Researcher: The target is a 2Fe-2S ferredoxin-type domain-containing protein from Pseudomonadota: MPSVIFIEAGGTHHTVEVAVGQSLMQAALDNSIPGILGDCGGSCACATCHAYLDPEWGQHLPAVTENEQGLLEVVTDPNEDSRLTCQVVMTPELEGLIVRLPRSQG

The starting binder is an antibody Fv: VH: EVQLVQSGAEVKKPGSSVKVSCKASGYTFTKHYMHWVRQAPGQGLEWIGEIDPEKGTTKYNQKFKDRATLTVDKSTSTAYMELSSLRSEDTAVYYCAREFNSVSGYILDVWGQGTLVTVSS VL: DIQMTQSPSSVSASVGDRVTITCKASQSIFNFFAWYQQKPGKSPKLLIYKGSTLQSGVPSRFSDSGSGTDFTLTISSLQPEDFATYFCQQSISEPLTFGGGTKVEIK

Backbone model:
Amino acid sequence: MPSVIFIEAGGTHHTVEVAVGQSLMQAALDNSIPGILGDCGGSCACATCHAYLDPEWGQHLPAVTENEQGLLEVVTDPNEDSRLTCQVVMTPELEGLIVRLPRSQG
Amino acid sequence: EVQLVQSGAEVKKPGSSVKVSCKASGYTFTKHYMHWVRQAPGQGLEWIGEIDPEKGTTKYNQKFKDRATLTVDKSTSTAYMELSSLRSEDTAVYYCAREFNSVSGYILDVWGQGTLVTVSS
Amino acid sequence: DIQMTQSPSSVSASVGDRVTITCKASQSIFNFFAWYQQKPGKSPKLLIYKGSTLQSGVPSRFSDSGSGTDFTLTISSLQPEDFATYFCQQSISEPLTFGGGTKVEIK
């Protein structure tokens, strides 16, 4: 089962096994990772699953949809690497992906 | 052009306080955390703390948390660092530095010119 | 706190030389690191960060490598303007911590 590394803003890291087909948000919630909230349950209607994804994996990330882009405009502390983790589904090619969490979700 | 311009050098006596200013220009002041770092003569760099210019929330290196106070004035795009109960070992150049927004973590992409604070009796 | 141990503390080199500076973190920082250049009397300047990304205006003769705990900055062909002190920094956690510096001097 592939894994992802979640890094809290304070530097604490968590190596999490993520089933192929599971969203990164759900994997974080299932493992009680602090700093991802997912208030809307992954329906892409909130901005509380925001994280920064390592651009070295960028060719393997799904395209940013118009709906995601709109929500990314209202996340806390956005940057060029910002994604909504509910929109990123695990694939084998994302093995070892580094996901850094923002200081807060709002 | 992004710039951080700091206040001038200060000479202080032990036990006093200093307040260093850092005026930002060339970017949206509230979109980047501001950090403060010092460098004693001939020494390396030591992180003092950070401030969110939008919310005013701060975090301090534990070494300084009882003596350092970071503030901002959004209307003038100016950050301030105050250090109290000065000692001779606080003699250093004090820098403000802007956080670069990146997955790469806490990267400091633009630095002020530095403010020498000399503490002597 | 994560300690950054940098070596050597100084190096004497000639223009055209290849210079290598190393930095070791006290625990894994993955690839969350940066290198800064500081010329005498000046503030530090961001040089390279994570993934060998050069800051705008930094010459391609600067490169870095490493992951985990061991990191290297390389200047492939030293130029007169490269005589400075170089600092590594871990960027993963607060407090931010820096290496002790490496002074590159002209021979």

How does it sit?

Modeller: All structures and binding outcomes here are computed predictions, not measurements. Numbering runs sequentially along each chain, with HC and LC marking the binder's heavy and light chains; residues without either label are the target's.

Target Arg103 forms salt bridges with HC Glu50, HC Glu99 and LC Glu94, while HC Tyr33 and HC Tyr106 lie against it. LC Phe30, LC Phe32 and LC Ile92 cover a strand surface around Ile7. HC Val103, in CDR-H3, reaches Tyr52 and Asp81, and LC Lys50 pairs with Asp54. This design is the first parent.

Researcher: Would HC E99W + HC V103T + LC I92Q strengthen the grip? The glutamate pairs with Arg103, the valine contacts Tyr52, Asp54, Pro55 and Asp81, and the isoleucine meets Ile7.

Modeller: No, the predicted grip is far weaker, and no reliable pose emerges. Replacing a salt bridge with a bulky ring may be costly, but the three effects cannot be separated.

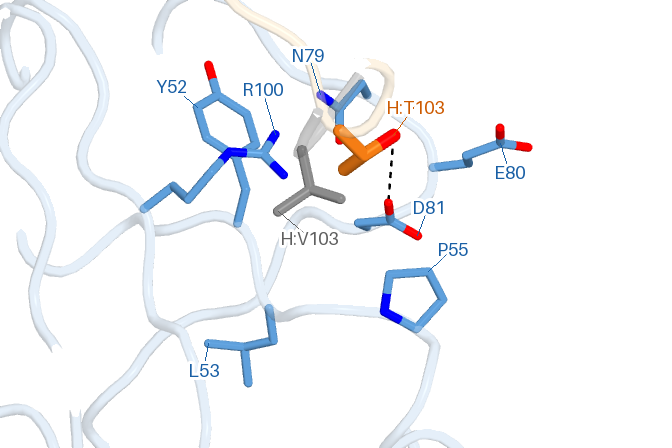
HC V103T, with the old side chain gray, the new one orange, and target residues including Tyr52, Pro55 and Asp81 blue. These views use one predicted model apiece and draw its polar contacts as dashes; the text follows the consensus of the predictions, so the two can differ.

Researcher: Does HC Y33N + LC F30L tend to improve or spoil binding? The tyrosine rests against Arg103, and the phenylalanine against Ile5, Ile7 and His13.

Modeller: It is predicted to spoil it badly, leaving the binder's placement uncertain. Both mutations remove aromatic rings, so the smaller side chains probably cover too little surface.

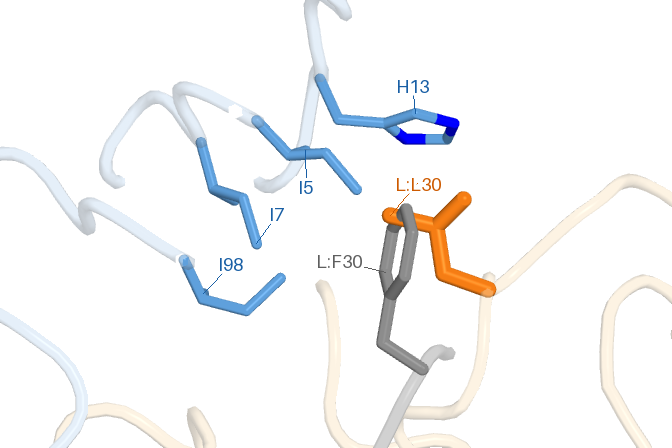
LC F30L beside target Ile5, Ile7, His13 and Ile98.

Researcher: Does LC F30Y + LC S93A enhance affinity over the parent? It alters that same phenylalanine and a CDR-L3 serine grazing Gly10 and Gly11.

Modeller: Yes, predicted affinity is enhanced, and this becomes the parent. LC Tyr30 keeps the ring's contacts, adds Ile98 and hydrogen-bonds to His13, while LC Ala93 stays marginal. CDR-H3 also shifts, with HC Ser102 gaining a backbone hydrogen bond to Glu80. The gain could come from either mutation.

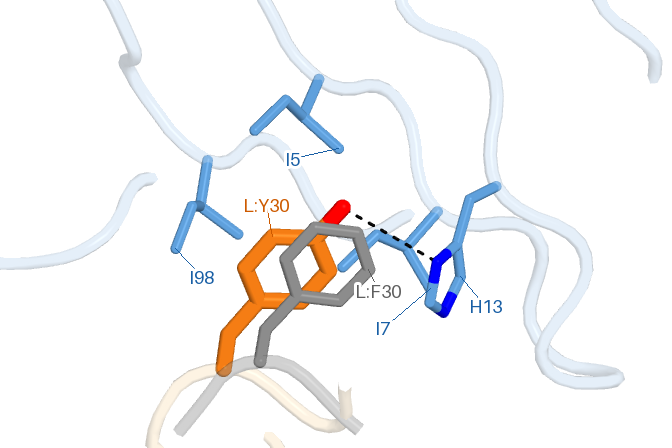
LC F30Y among target Ile5, Ile7, His13 and Ile98.

Researcher: Would HC Y33W + HC S104T + HC Y106F tighten the hold? HC Tyr33 now bonds to Asp77, HC Ser104 touches Tyr52, and HC Tyr106 bonds to the Ala9 backbone while lying against Arg100 and Arg103.

Modeller: No, the modelled hold is much weaker. The tryptophan keeps Arg103 but loses Asp77, the threonine has no stable contact, and the phenylalanine leaves the arginines for Ala9 and Gly10. Losing both tyrosine hydroxyls may contribute.

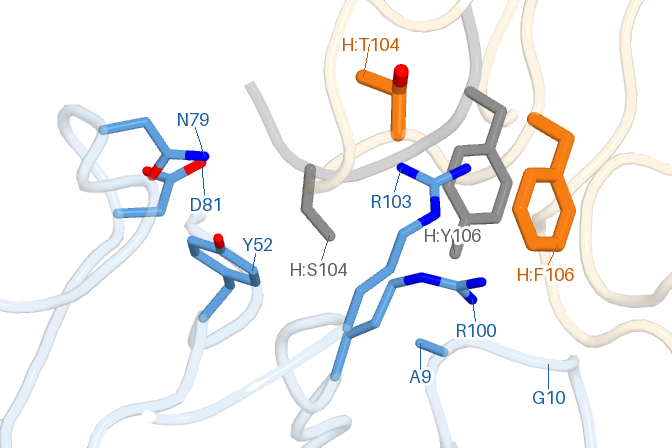
HC Y106F and HC S104T near target Ala9, Tyr52, Arg100 and Arg103.

Researcher: Does HC N101T + LC I92Q help or harm? The asparagine skims Pro78 and Asn79, and the isoleucine contacts Ile7 and His13.

Modeller: It harms predicted binding. HC Thr101 remains peripheral, while LC Gln92 gives up Ile7 and His13 for a hydrogen bond to the Gly11 backbone. That polar contact probably fails to repay the lost hydrophobic packing.

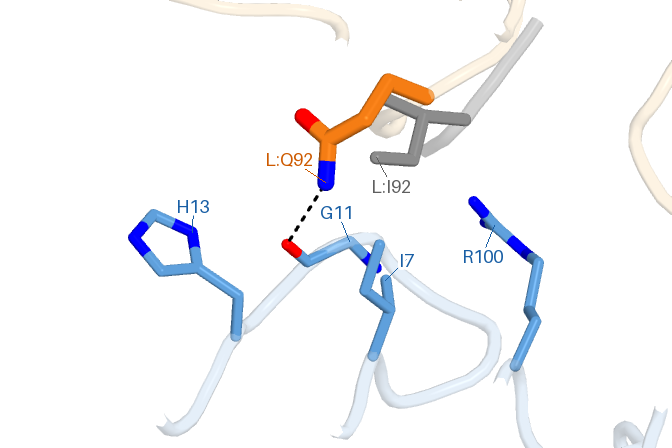
LC I92Q with target Ile7, Gly11, His13 and Arg100.

Researcher: Is affinity higher with HC N101V + LC K50W? Alongside that peripheral asparagine, it replaces a CDR-L2 lysine that pairs with Asp81 in this parent.

Modeller: No, computed affinity is greatly diminished. HC Val101 only brushes Asn79, and LC Trp50 leans on Pro55. The salt bridge and the HC Ser102 backbone bond to Glu80 disappear. This acidic patch likely suits a positive charge better than a large neutral ring.

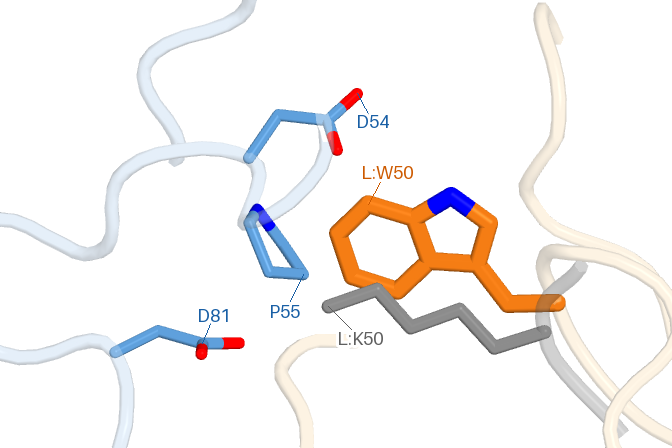
LC K50W near target Asp54, Pro55 and Asp81.

Researcher: Would HC N101H + LC S91T + LC E94Y strengthen binding? The asparagine skims Pro78 and Asn79, the serine grazes Arg100, and the glutamate pairs with Arg103.

Modeller: Yes, predicted binding strengthens, making this the parent. HC His101 and LC Thr91 hardly engage the target. LC Tyr94 hydrogen-bonds to Arg103, lies against Gly10 and forms a backbone bond with it. With two HC glutamates already serving Arg103, a ring spanning both target loops may be worth more than a third charge, though its effect is not isolated.

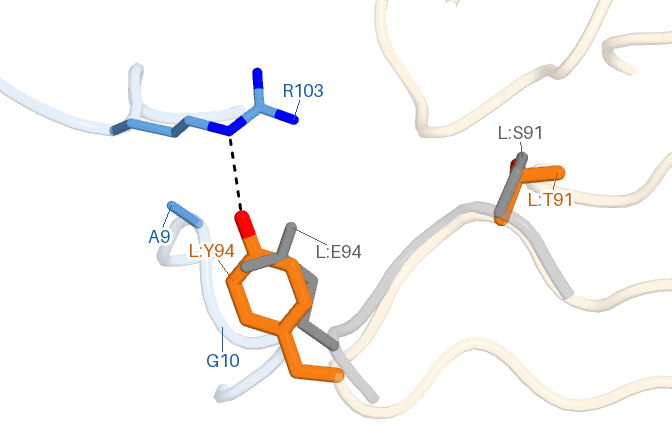
LC E94Y and LC S91T beside target Ala9, Gly10 and Arg103.

Researcher: Does HC S104D + LC N31G + LC Y94R improve or spoil things? The serine touches Tyr52, the asparagine bonds to Asp54, and the tyrosine links Gly10 and Arg103.

Modeller: It spoils predicted binding severely, with no dependable pose to inspect. Repulsion is plausible, since LC Arg94 would face Arg103 and HC Asp104 would approach an acidic region. Glycine also removes the side chain that served Asp54.

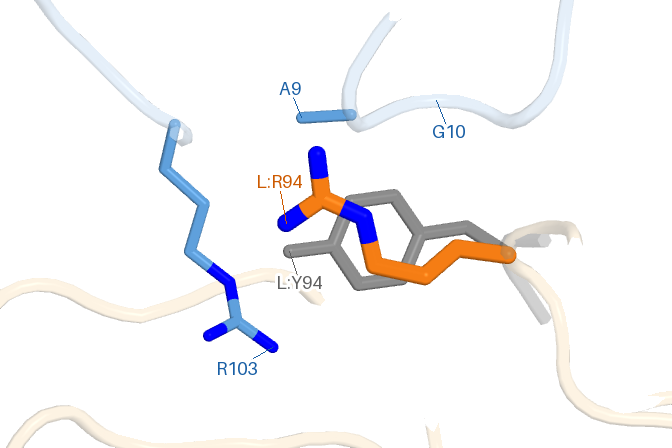
LC Y94R with target Ala9, Gly10 and Arg103.

Researcher: Does HC V103D + HC Y106Q show enhanced affinity? The valine now only brushes Asn79 and Asp81, while the tyrosine engages Ala9, Arg100 and Arg103.

Modeller: No, expected affinity drops sharply. HC Gln106 keeps a hydrogen bond to Arg100 but loses the Ala9 bond and the packing against both arginines. HC Asp103 makes little contact. The missing ring and an added acid near Asp81 could both hurt.

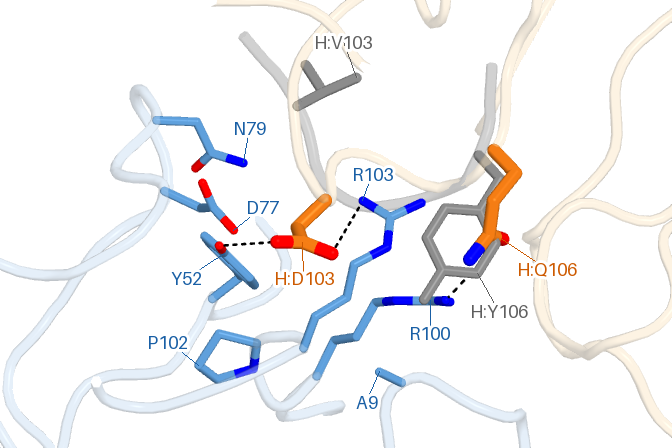
HC Y106Q and HC V103D near target Ala9, Asn79, Arg100 and Arg103.

Researcher: Would LC Y30F + LC Y94E, restoring two starting residues, firm up the grip? The first tyrosine covers Ile5, Ile7, His13 and Ile98, and the second holds Gly10 and Arg103.

Modeller: No, the modelled grip weakens. LC Phe30 keeps Ile5 and His13, while LC Glu94 regains its salt bridge but loses Gly10. CDR-H3 also loses its Glu80 backbone bond. I suspect the glutamate, the larger chemical change.

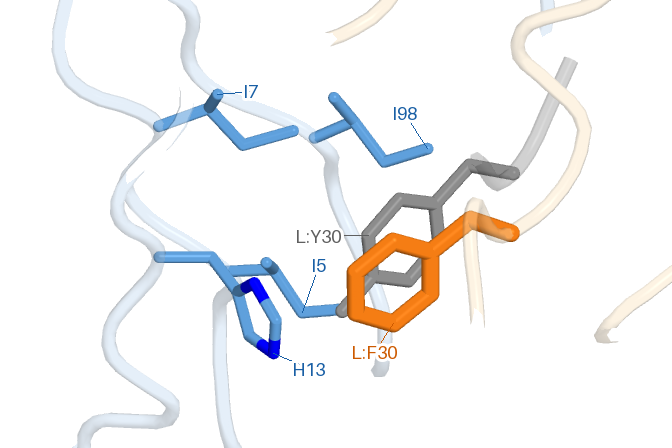
LC Y30F beside target Ile5, Ile7, His13 and Ile98.

Researcher: Is LC T91S + LC Y94E likely to improve or spoil binding? The threonine just reaches Arg100, and the tyrosine is again the one at Gly10 and Arg103.

Modeller: It is predicted to spoil it greatly. LC Ser91 has no lasting contact, LC Glu94 pairs with Arg103, and the Gly10 and Glu80 bonds vanish again. Two losses sharing LC Y94E support the tyrosine. The threonine may help shape CDR-L3, but its faint contact does not explain the larger drop.

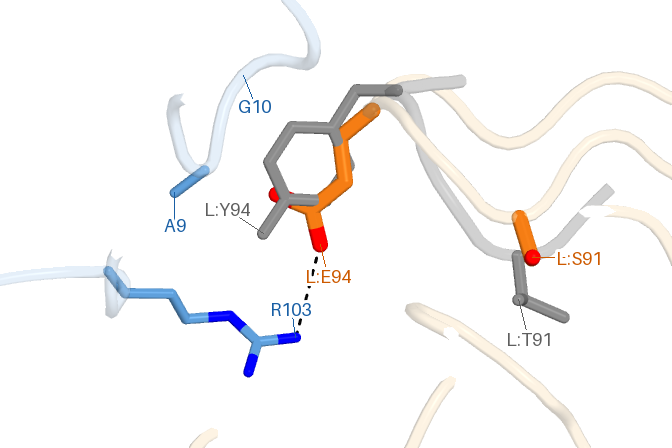
LC Y94E and LC T91S near target Ala9, Gly10 and Arg103.

Researcher: Does LC S28N + LC N31R raise affinity over the parent? In CDR-L1, the serine grazes His13 and the asparagine hydrogen-bonds to Asp54.

Modeller: No, predicted affinity is diminished. LC Asn28 stays marginal, and LC Arg31 forms a salt bridge with Asp54. However, CDR-H3 rearranges, gaining some contacts but losing the Glu80 backbone bond and the HC Tyr106 bond to Arg100. Accommodating the longer arginine may cost more than its charge returns.

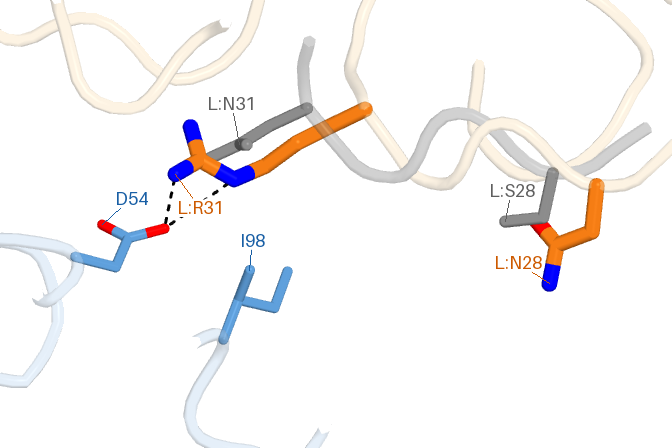
LC N31R and LC S28N with target Asp54 and Ile98.

Researcher: Would HC Y33F + HC S102N strengthen the hold? The tyrosine bonds to Asp77 and rests on Arg103, and the serine meets Glu80 backbone to backbone.

Modeller: No, computed binding stays roughly where it was, so the parent stands. HC Phe33 keeps Arg103 but loses Asp77, while HC Asn102 keeps the backbone bond and adds another hydrogen bond to Glu80. The changes may cancel, or each may matter little.

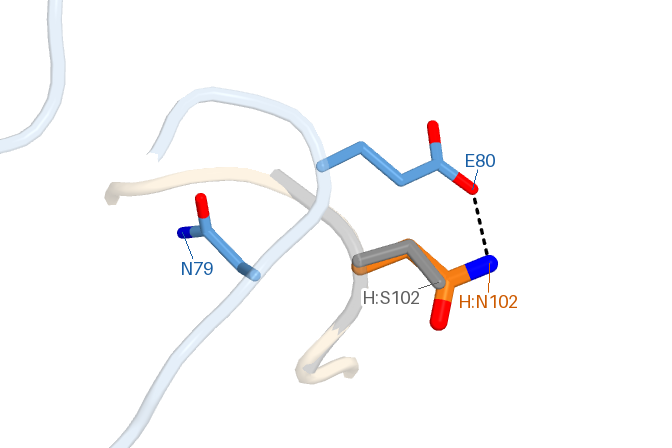
HC S102N beside target Asn79 and Glu80.

Researcher: Does HC S102I + LC F32Y help or hurt? It changes that serine at Glu80 and the phenylalanine covering Ile7, Ile98 and Arg100.

Modeller: It seems to do neither in the predictions, and is not carried forward. HC Ile102 preserves the Glu80 contacts, and LC Tyr32 retains Ile7 and Arg100 but loses Ile98. A bond between backbones can presumably tolerate quite different side chains.

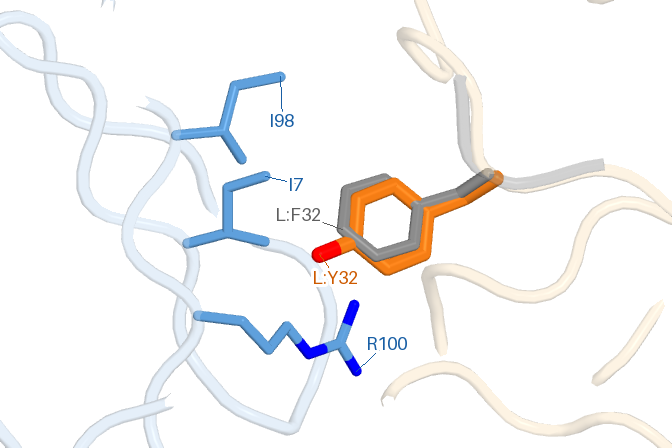
LC F32Y with target Ile7, Ile98 and Arg100.

Researcher: Does HC S102K + LC Y30F enhance affinity? The serine holds Glu80, and the tyrosine covers Ile5, Ile7, His13 and Ile98.

Modeller: Yes, predicted affinity is enhanced, and both mutations are kept. Both new residues make the same contacts as before, so those leave the gain unexplained. Lysine may complement the acidic loop around Glu80, although no salt bridge appears and neither mutation is tested alone.

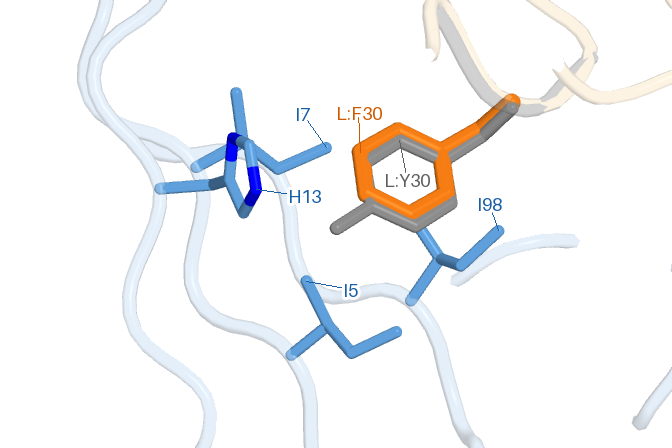
LC Y30F against target Ile5, Ile7, His13 and Ile98.

Researcher: Which design ranks highest overall?

Modeller: That last variant, with this sequence: VH: EVQLVQSGAEVKKPGSSVKVSCKASGYTFTKHYMHWVRQAPGQGLEWIGEIDPEKGTTKYNQKFKDRATLTVDKSTSTAYMELSSLRSEDTAVYYCAREFHKVSGYILDVWGQGTLVTVSS VL: DIQMTQSPSSVSASVGDRVTITCKASQSIFNFFAWYQQKPGKSPKLLIYKGSTLQSGVPSRFSDSGSGTDFTLTISSLQPEDFATYFCQQTIAYPLTFGGGTKVEIK

Relative to the start, it carries HC N101H + HC S102K + LC S91T + LC S93A + LC E94Y, with LC Phe30 restored. Its predicted binding is far better, and its interface is modelled with confidence.

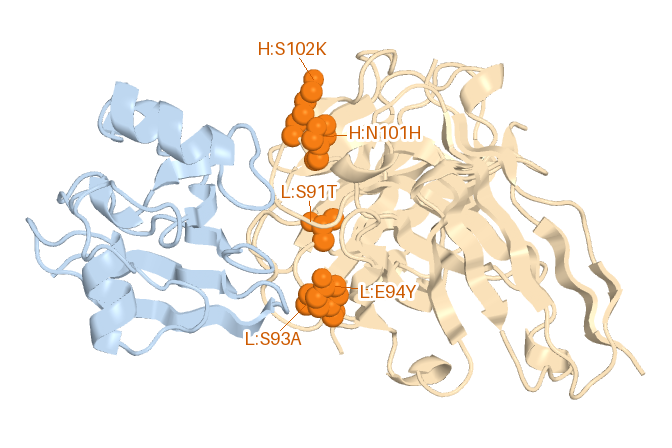
The final complex, with the target pale blue, the binder pale orange and side chains differing from the start as orange spheres.

Researcher: What does this target want from a binder?

Modeller: The predictions favor surrounding Arg103 with acids and rings: HC Glu50 and HC Glu99 supply charge, HC Tyr33 and HC Tyr106 supply packing, and LC Tyr94 links it to Gly10. The strand surface around Ile7 suits aromatic rings at LC positions 30 and 32, alongside hydrophobic LC Ile92.

On the acidic side, they favor LC Lys50 and LC Asn31 at Asp54, with small HC Ser104 against Tyr52. HC position 102 holds Glu80 through its backbone and accepts several side chains, with lysine in the best design.

Because mutations come in groups, the warnings are inferences. The predictions disfavor stripping rings from the central contacts, replacing HC Glu99 or LC Lys50 with tryptophan, placing like charges together, and gaining a polar contact at the expense of established packing or backbone bonds.